Design review of a minibinder against a heavy-metal-associated domain

The site on this heavy-metal-associated domain-containing protein from Paraflavitalea soli poses a problem of mixed chemistry. A methionine and a glycine lie among lysines, near a loop histidine and a glutamate, so a binder has to cover nonpolar surface while accommodating charges of both signs.

Target sequence: MVFSAFSVSAQKKDPTQKKETLKVWGECGMCKKTIEKAAKDSGATTANWDTESKKLTITYSTAKTSNEKIQQAIAAAGYDTRDLTANNEAYDKLHECCKYDRKAAAAREEKKEPAQHH

Starting binder, 82 residues: SVYEIIQELIKEIRENTRSLAAFQKLLESDEARLAAAEAEGDEDNAAKLRTWIRETREIITDTRIEIITLTIQLTIVILLNQ

Computed backbone of the complex, before any changes:
Amino acid sequence: MVFSAFSVSAQKKDPTQKKETLKVWGECGMCKKTIEKAAKDSGATTANWDTESKKLTITYSTAKTSNEKIQQAIAAAGYDTRDLTANNEAYDKLHECCKYDRKAAAAREEKKEPAQHH
Amino acid sequence: SVYEIIQELIKEIRENTRSLAAFQKLLESDEARLAAAEAEGDEDNAAKLRTWIRETREIITDTRIEIITLTIQLTIVILLNQ
């Protein structure tokens, strides 16, 4: 009698574990280290910010933290996130190689000239 | 697979080693700029540079620790699959 208890289903993910990707503004490898540290310090299990795409990929347990708490920590470190704007003082203290274009400034430049339509 | 785990660990070690070299070069540049700012009495720039140097040193330390941690993880994976 072969006992085939291949419990692959029992190895399925903890349903409280989340993997999410969000934009975080930044420029360089120093930004990457600081952003990833802020995410991990606020409870992310893994954090990877890509310098080229500006995308942060995080994994975390909803029992320990949340996307919002992680974004709050990153914004407190001086980095604009998808949903939050960094503290101005924290941004101003960043190393000059980390002085990215703030999302508010980019949005203003992208803002279409108000159409003077009929 | 074990092979993919090993390759990812090697990649992360390589990336962190390159970053460490770049951070050390930035630190050296900022230290030279601090010396110049101090010689000129430019206290506003000197204060900024002192903060940036301290932060860069912290990042360097954290990067060294991460390389050590990754190397230990790589060693463990290799030993467990011998």

The binder meets the site with its first two helices. All structures and outcomes here come from computation rather than measurement. Each variant is made from the best design so far, called the parent sequence, and compared with it.

1. T63W enlarges a helix 2 threonine that rests against target K33. Against the parent sequence, the mutation is predicted to leave a far poorer binder, and it is dropped. The variant cannot be placed reliably on the target, possibly because an indole is too large for the space beside K33.

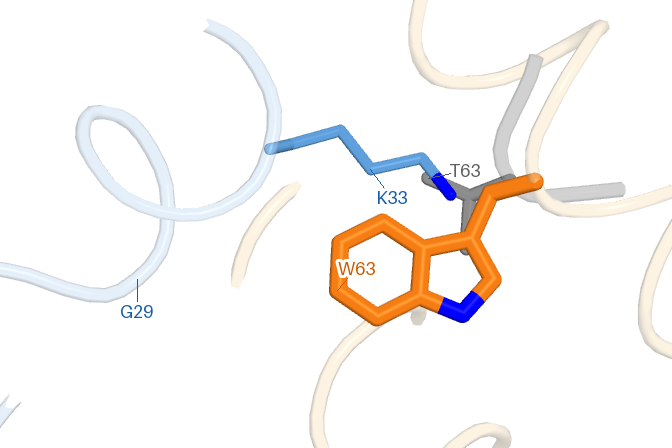
T63W near target G29 and K33, with the old side chain gray, the new one orange and target residues blue. Dashes in these pictures mark polar contacts in a single prediction; the text counts only contacts that most of the models share.

2. F23Q and R33Y alter helix 1, where F23 covers target G29, M30 and K33, and R33 forms a salt bridge with target E96. The modelled interaction loses much of its strength, and the parent sequence stays. No dependable pose emerges. Losing either the nonpolar cover or the charge pair could be responsible.

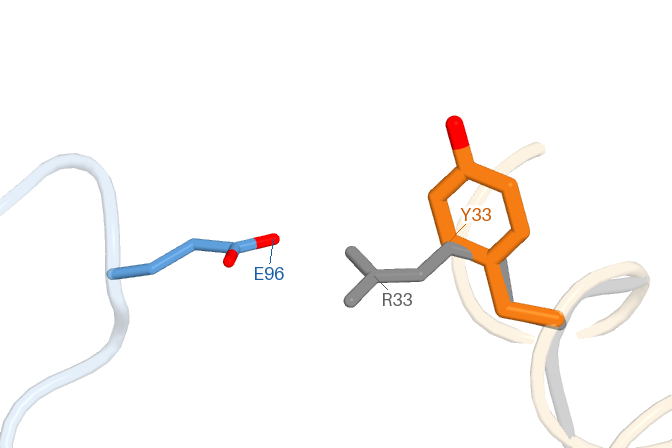
R33Y and target E96, with the variant laid onto the parent's pose.

3. E66P replaces the helix 2 glutamate that pairs with target K33. After this mutation, the predicted affinity is lower, so E66 is retained. P66 makes no lasting contact, and proline probably disturbs the helix as well as removing the charge.

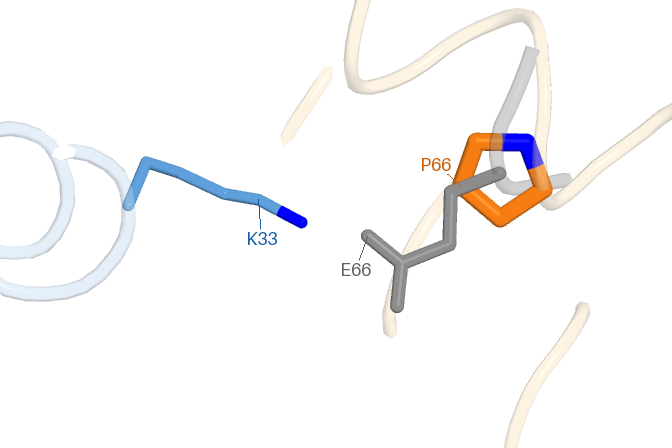
E66P beside target K33.

4. W52H and T63V alter helix 2. W52 hydrogen-bonds to the backbone of target K93 and lies across L94, H95 and E96, while T63 meets target K33. The binder's computed grip is greatly loosened, and both mutations are discarded. The binding geometry becomes uncertain. Loss of the broad indole is a plausible cause, though valine may contribute.

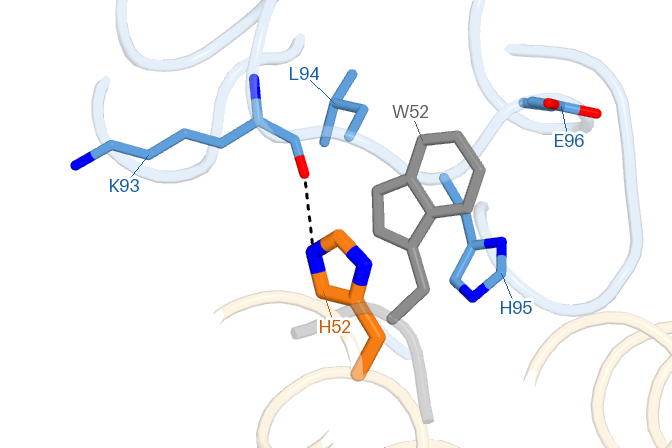
W52H with target K93, L94, H95 and E96.

5. F23M and L26I change the ring over target G29, M30 and K33 and the helix 1 leucine against target M30 and H95. The pair is predicted to make a poorer binder than the parent sequence and is not kept. The pose shifts: I26 holds the leucine's contacts and adds target C97, but M23 reaches only M30. A flexible chain may cover this patch less well than a flat ring.

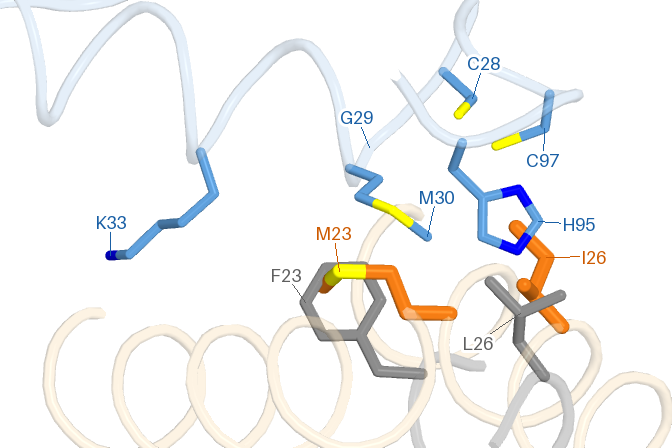
L26I and F23M among target C28, G29, M30, K33, H95 and C97.

6. D62P replaces a helix 2 aspartate that only grazes target K37. The predicted interaction loses strength against the parent sequence, which stands. P62 has no persistent partner. With so little contact to lose, the likelier cost is proline's disruption of the helix carrying I59, T63 and E66.

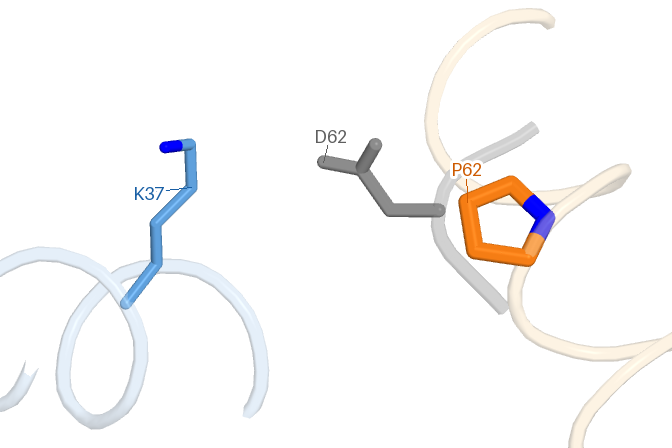
D62P beside target K37.

7. E66K reverses the charge of the binder's salt-bridge partner for target K33. The expected affinity is then far lower, and the mutation is rejected. No pose can be trusted, but repulsion between the lysines would explain why this costs more than proline at the same position.

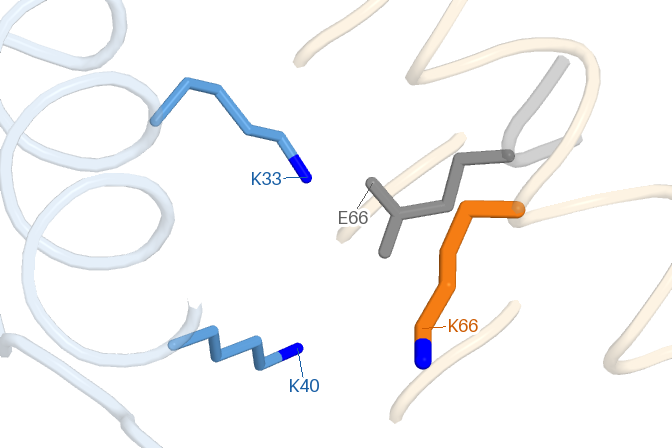
E66K with target K33 and K40.

8. F23K and E55D alter the ring covering target G29, M30 and K33 and a helix 2 glutamate with no regular target contact. The modelled grip is loosened sharply, and neither is carried forward. The variant finds no convincing placement. Lysine on a nonpolar patch beside target K33 is the likelier cause, although it is not tested alone.

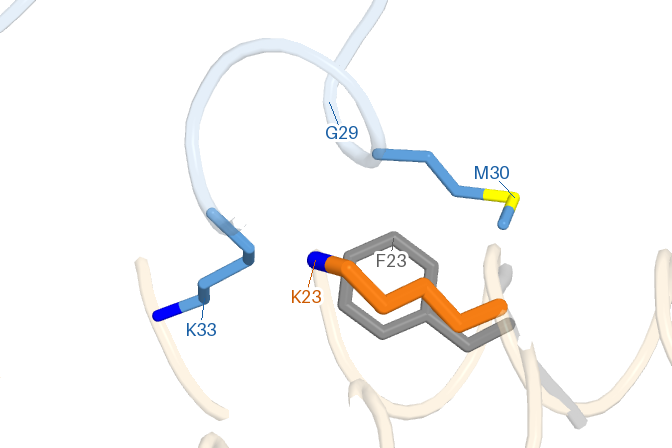
F23K with target G29, M30 and K33, the variant laid onto the parent's pose.

9. S19D puts an acid in place of a helix 1 serine that makes no sustained contact. The mutation is predicted to give a better binder, and this variant becomes the parent sequence. D19 makes no sustained contact either, so contacts do not explain the gain. Longer-range attraction to the target's lysines is one possibility.

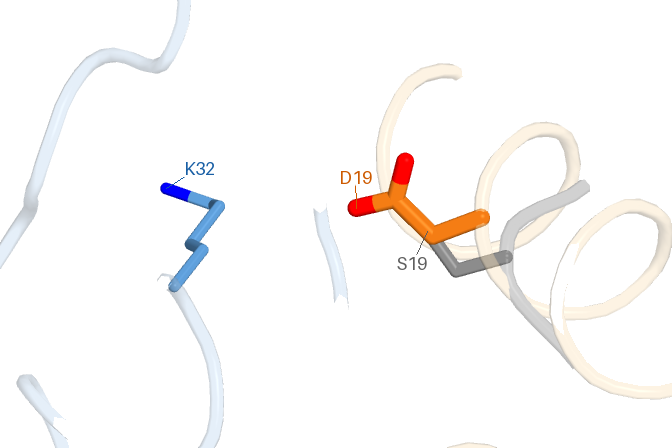
S19D near target K32.

10. R33K and W52H change the binder's salt bridge to target E96 and its cover over target K93 through E96. The computed interaction loses a great deal of strength, and both are dropped. The binder's new K33 does not engage E96, while H52 keeps the backbone hydrogen bond but packs only against H95. Preserving a charge and a hydrogen bond seems insufficient without the original reach and surface, though the two effects cannot be separated.

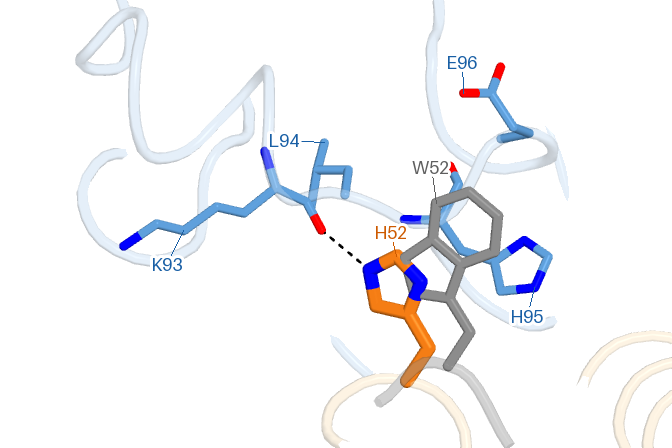
W52H alongside target K93, L94, H95 and E96.

11. F23L changes only the binder's ring over target G29, M30 and K33. Afterwards the predicted affinity is far lower, so F23 stays. L23 touches M30 alone. This isolated change suggests that hydrophobicity is not enough, and that the ring's breadth is needed to span the patch.

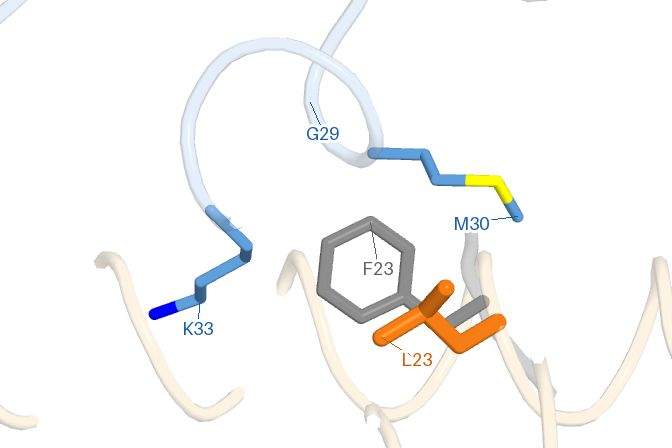
F23L with target G29, M30 and K33.

12. N16L and D19I alter helix 1, where N16 hydrogen-bonds to target K33 and D19 has no fixed partner. The expected grip is much loosened, and the parent sequence remains. L16 just brushes target K32, and I19 lies against G29 and K32. Binder T63 leaves target K33, and binder E15 comes close to the like charge of target D50. The new packing apparently cannot offset the lost hydrogen bond and less favorable electrostatics.

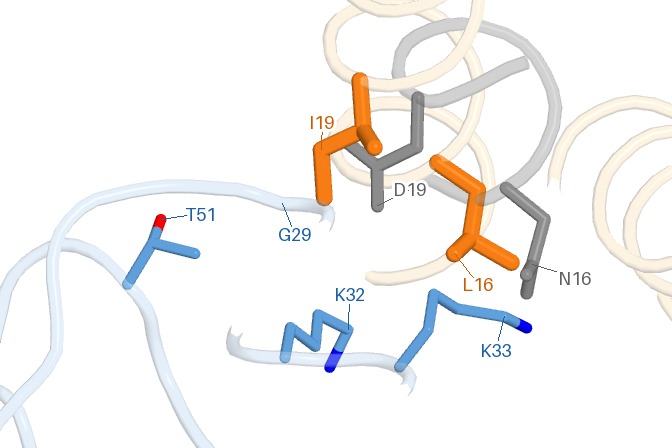
D19I and N16L with target G29, K32, K33 and T51.

13. E15I in helix 1 and L80A in helix 2 replace residues that have no consistent contact with the target. Together they are predicted to yield a better binder, and both enter the parent sequence. I15 lightly touches target K32, while A80 remains uninvolved. Removing an acid that can approach target D50 may help, but neither mutation is isolated.

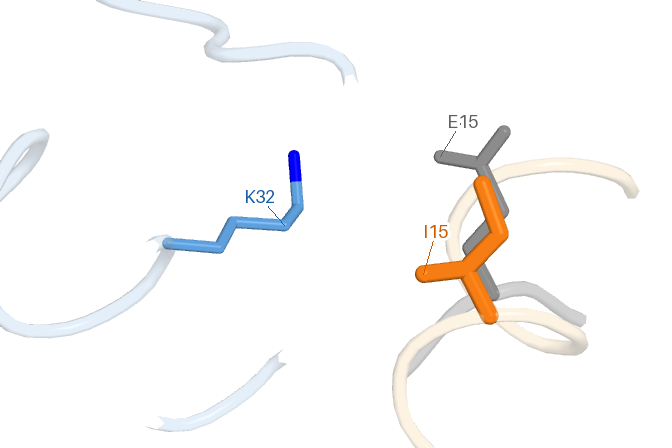
E15I beside target K32.

14. F23P and L26V shrink the binder residues that share target M30, with F23 also covering G29 and K33, and L26 meeting H95. The modelled interaction weakens greatly, and the variant is set aside. In a shifted pose, V26 still meets M30 and H95, but P23 retains only M30. Lost ring coverage and a distorted helix probably both matter.

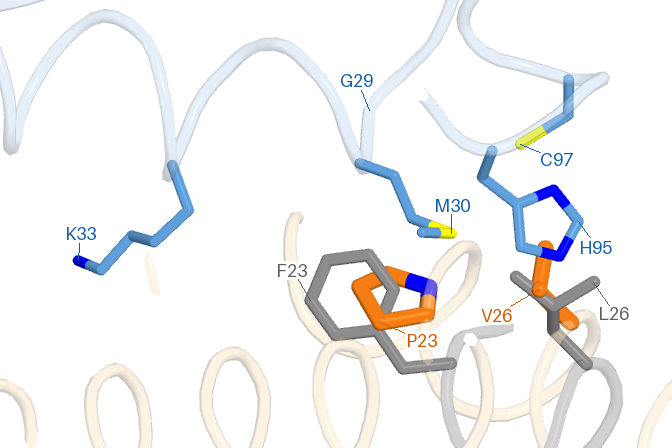
L26V and F23P among target G29, M30, K33, H95 and C97.

15. K25R changes a helix 1 lysine with no stable target contact, and E66D shortens a glutamate that by now only skims target K33. After these mutations, the computed affinity is higher, and both join the parent sequence. D66 forms a salt bridge with K33, while R25 finds no partner. Binder I15 settles against target K32, and T63 loses its packing on target K33. The shorter acid may position its charge better, although a contribution from R25 cannot be excluded.

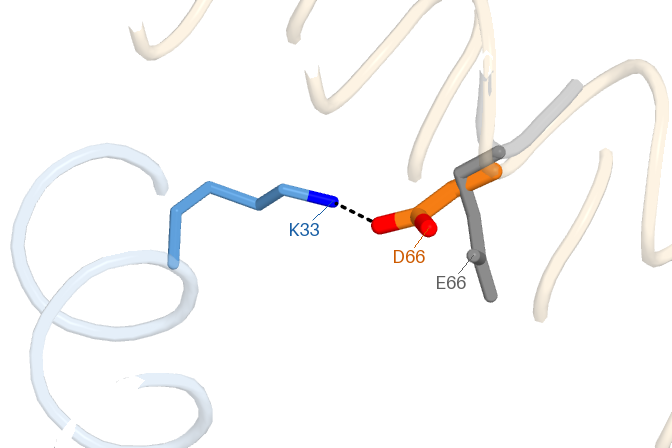
E66D beside target K33.

16. I15Y and D62E alter the isoleucine lying against target K32 and the aspartate at the edge of target K37. The predicted grip is loosened severely, and neither is adopted. Y15 loses the K32 contact, and E62 still only grazes K37. Binder T63 returns to target K33, but a salt bridge from binder E12 to target K32 disappears. The bulky tyrosine may upset the arrangement around K32, though E62 could share the cost.

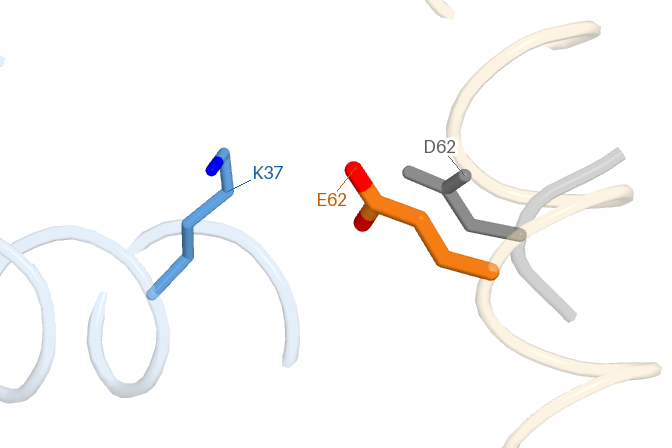
D62E beside target K37.

The best design overall is variant 15, which carries E15I, S19D, K25R, E66D and L80A. It is predicted to bind far better than the starting design, and its interface is modelled with confidence.

Final sequence: SVYEIIQELIKEIRINTRDLAAFQRLLESDEARLAAAEAEGDEDNAAKLRTWIRETREIITDTRIDIITLTIQLTIVILANQ

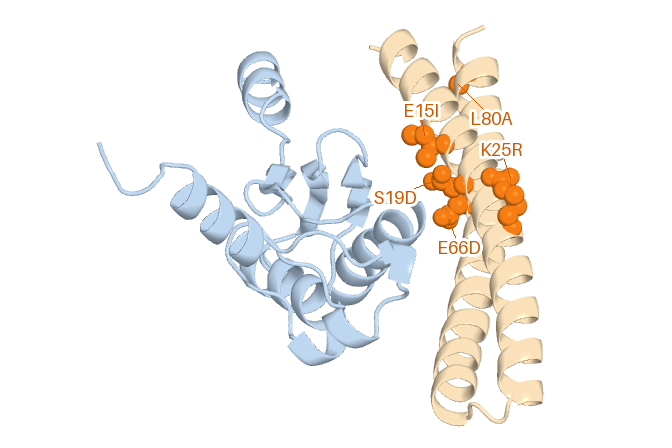
The final complex, with the target pale blue, the binder pale orange and side chains that differ from the start as orange spheres.

The predictions favor a nonpolar center built on binder F23, whose ring spans target G29, M30 and K33, with L26 and I59 also enclosing M30. At the target's loop they favor a broad indole at binder position 52 and an arginine at 33 that reaches target E96, although the evidence for both comes from paired mutations. Binder D30 adds a hydrogen bond to target H95.

Around the target's lysines, the favored arrangement combines polar partners with compact packing. Target K33 takes a hydrogen bond from N16 and an acid at 66, aspartate in the best design. Target K32 takes a salt bridge from E12, which also hydrogen-bonds to target N48, and packing from I15, with an acid favored nearby at 19. The predictions argue against replacing the ring at 23, placing a positive charge at 66, adding aromatic bulk at 63 and probably at 15, and putting proline in the interface helices.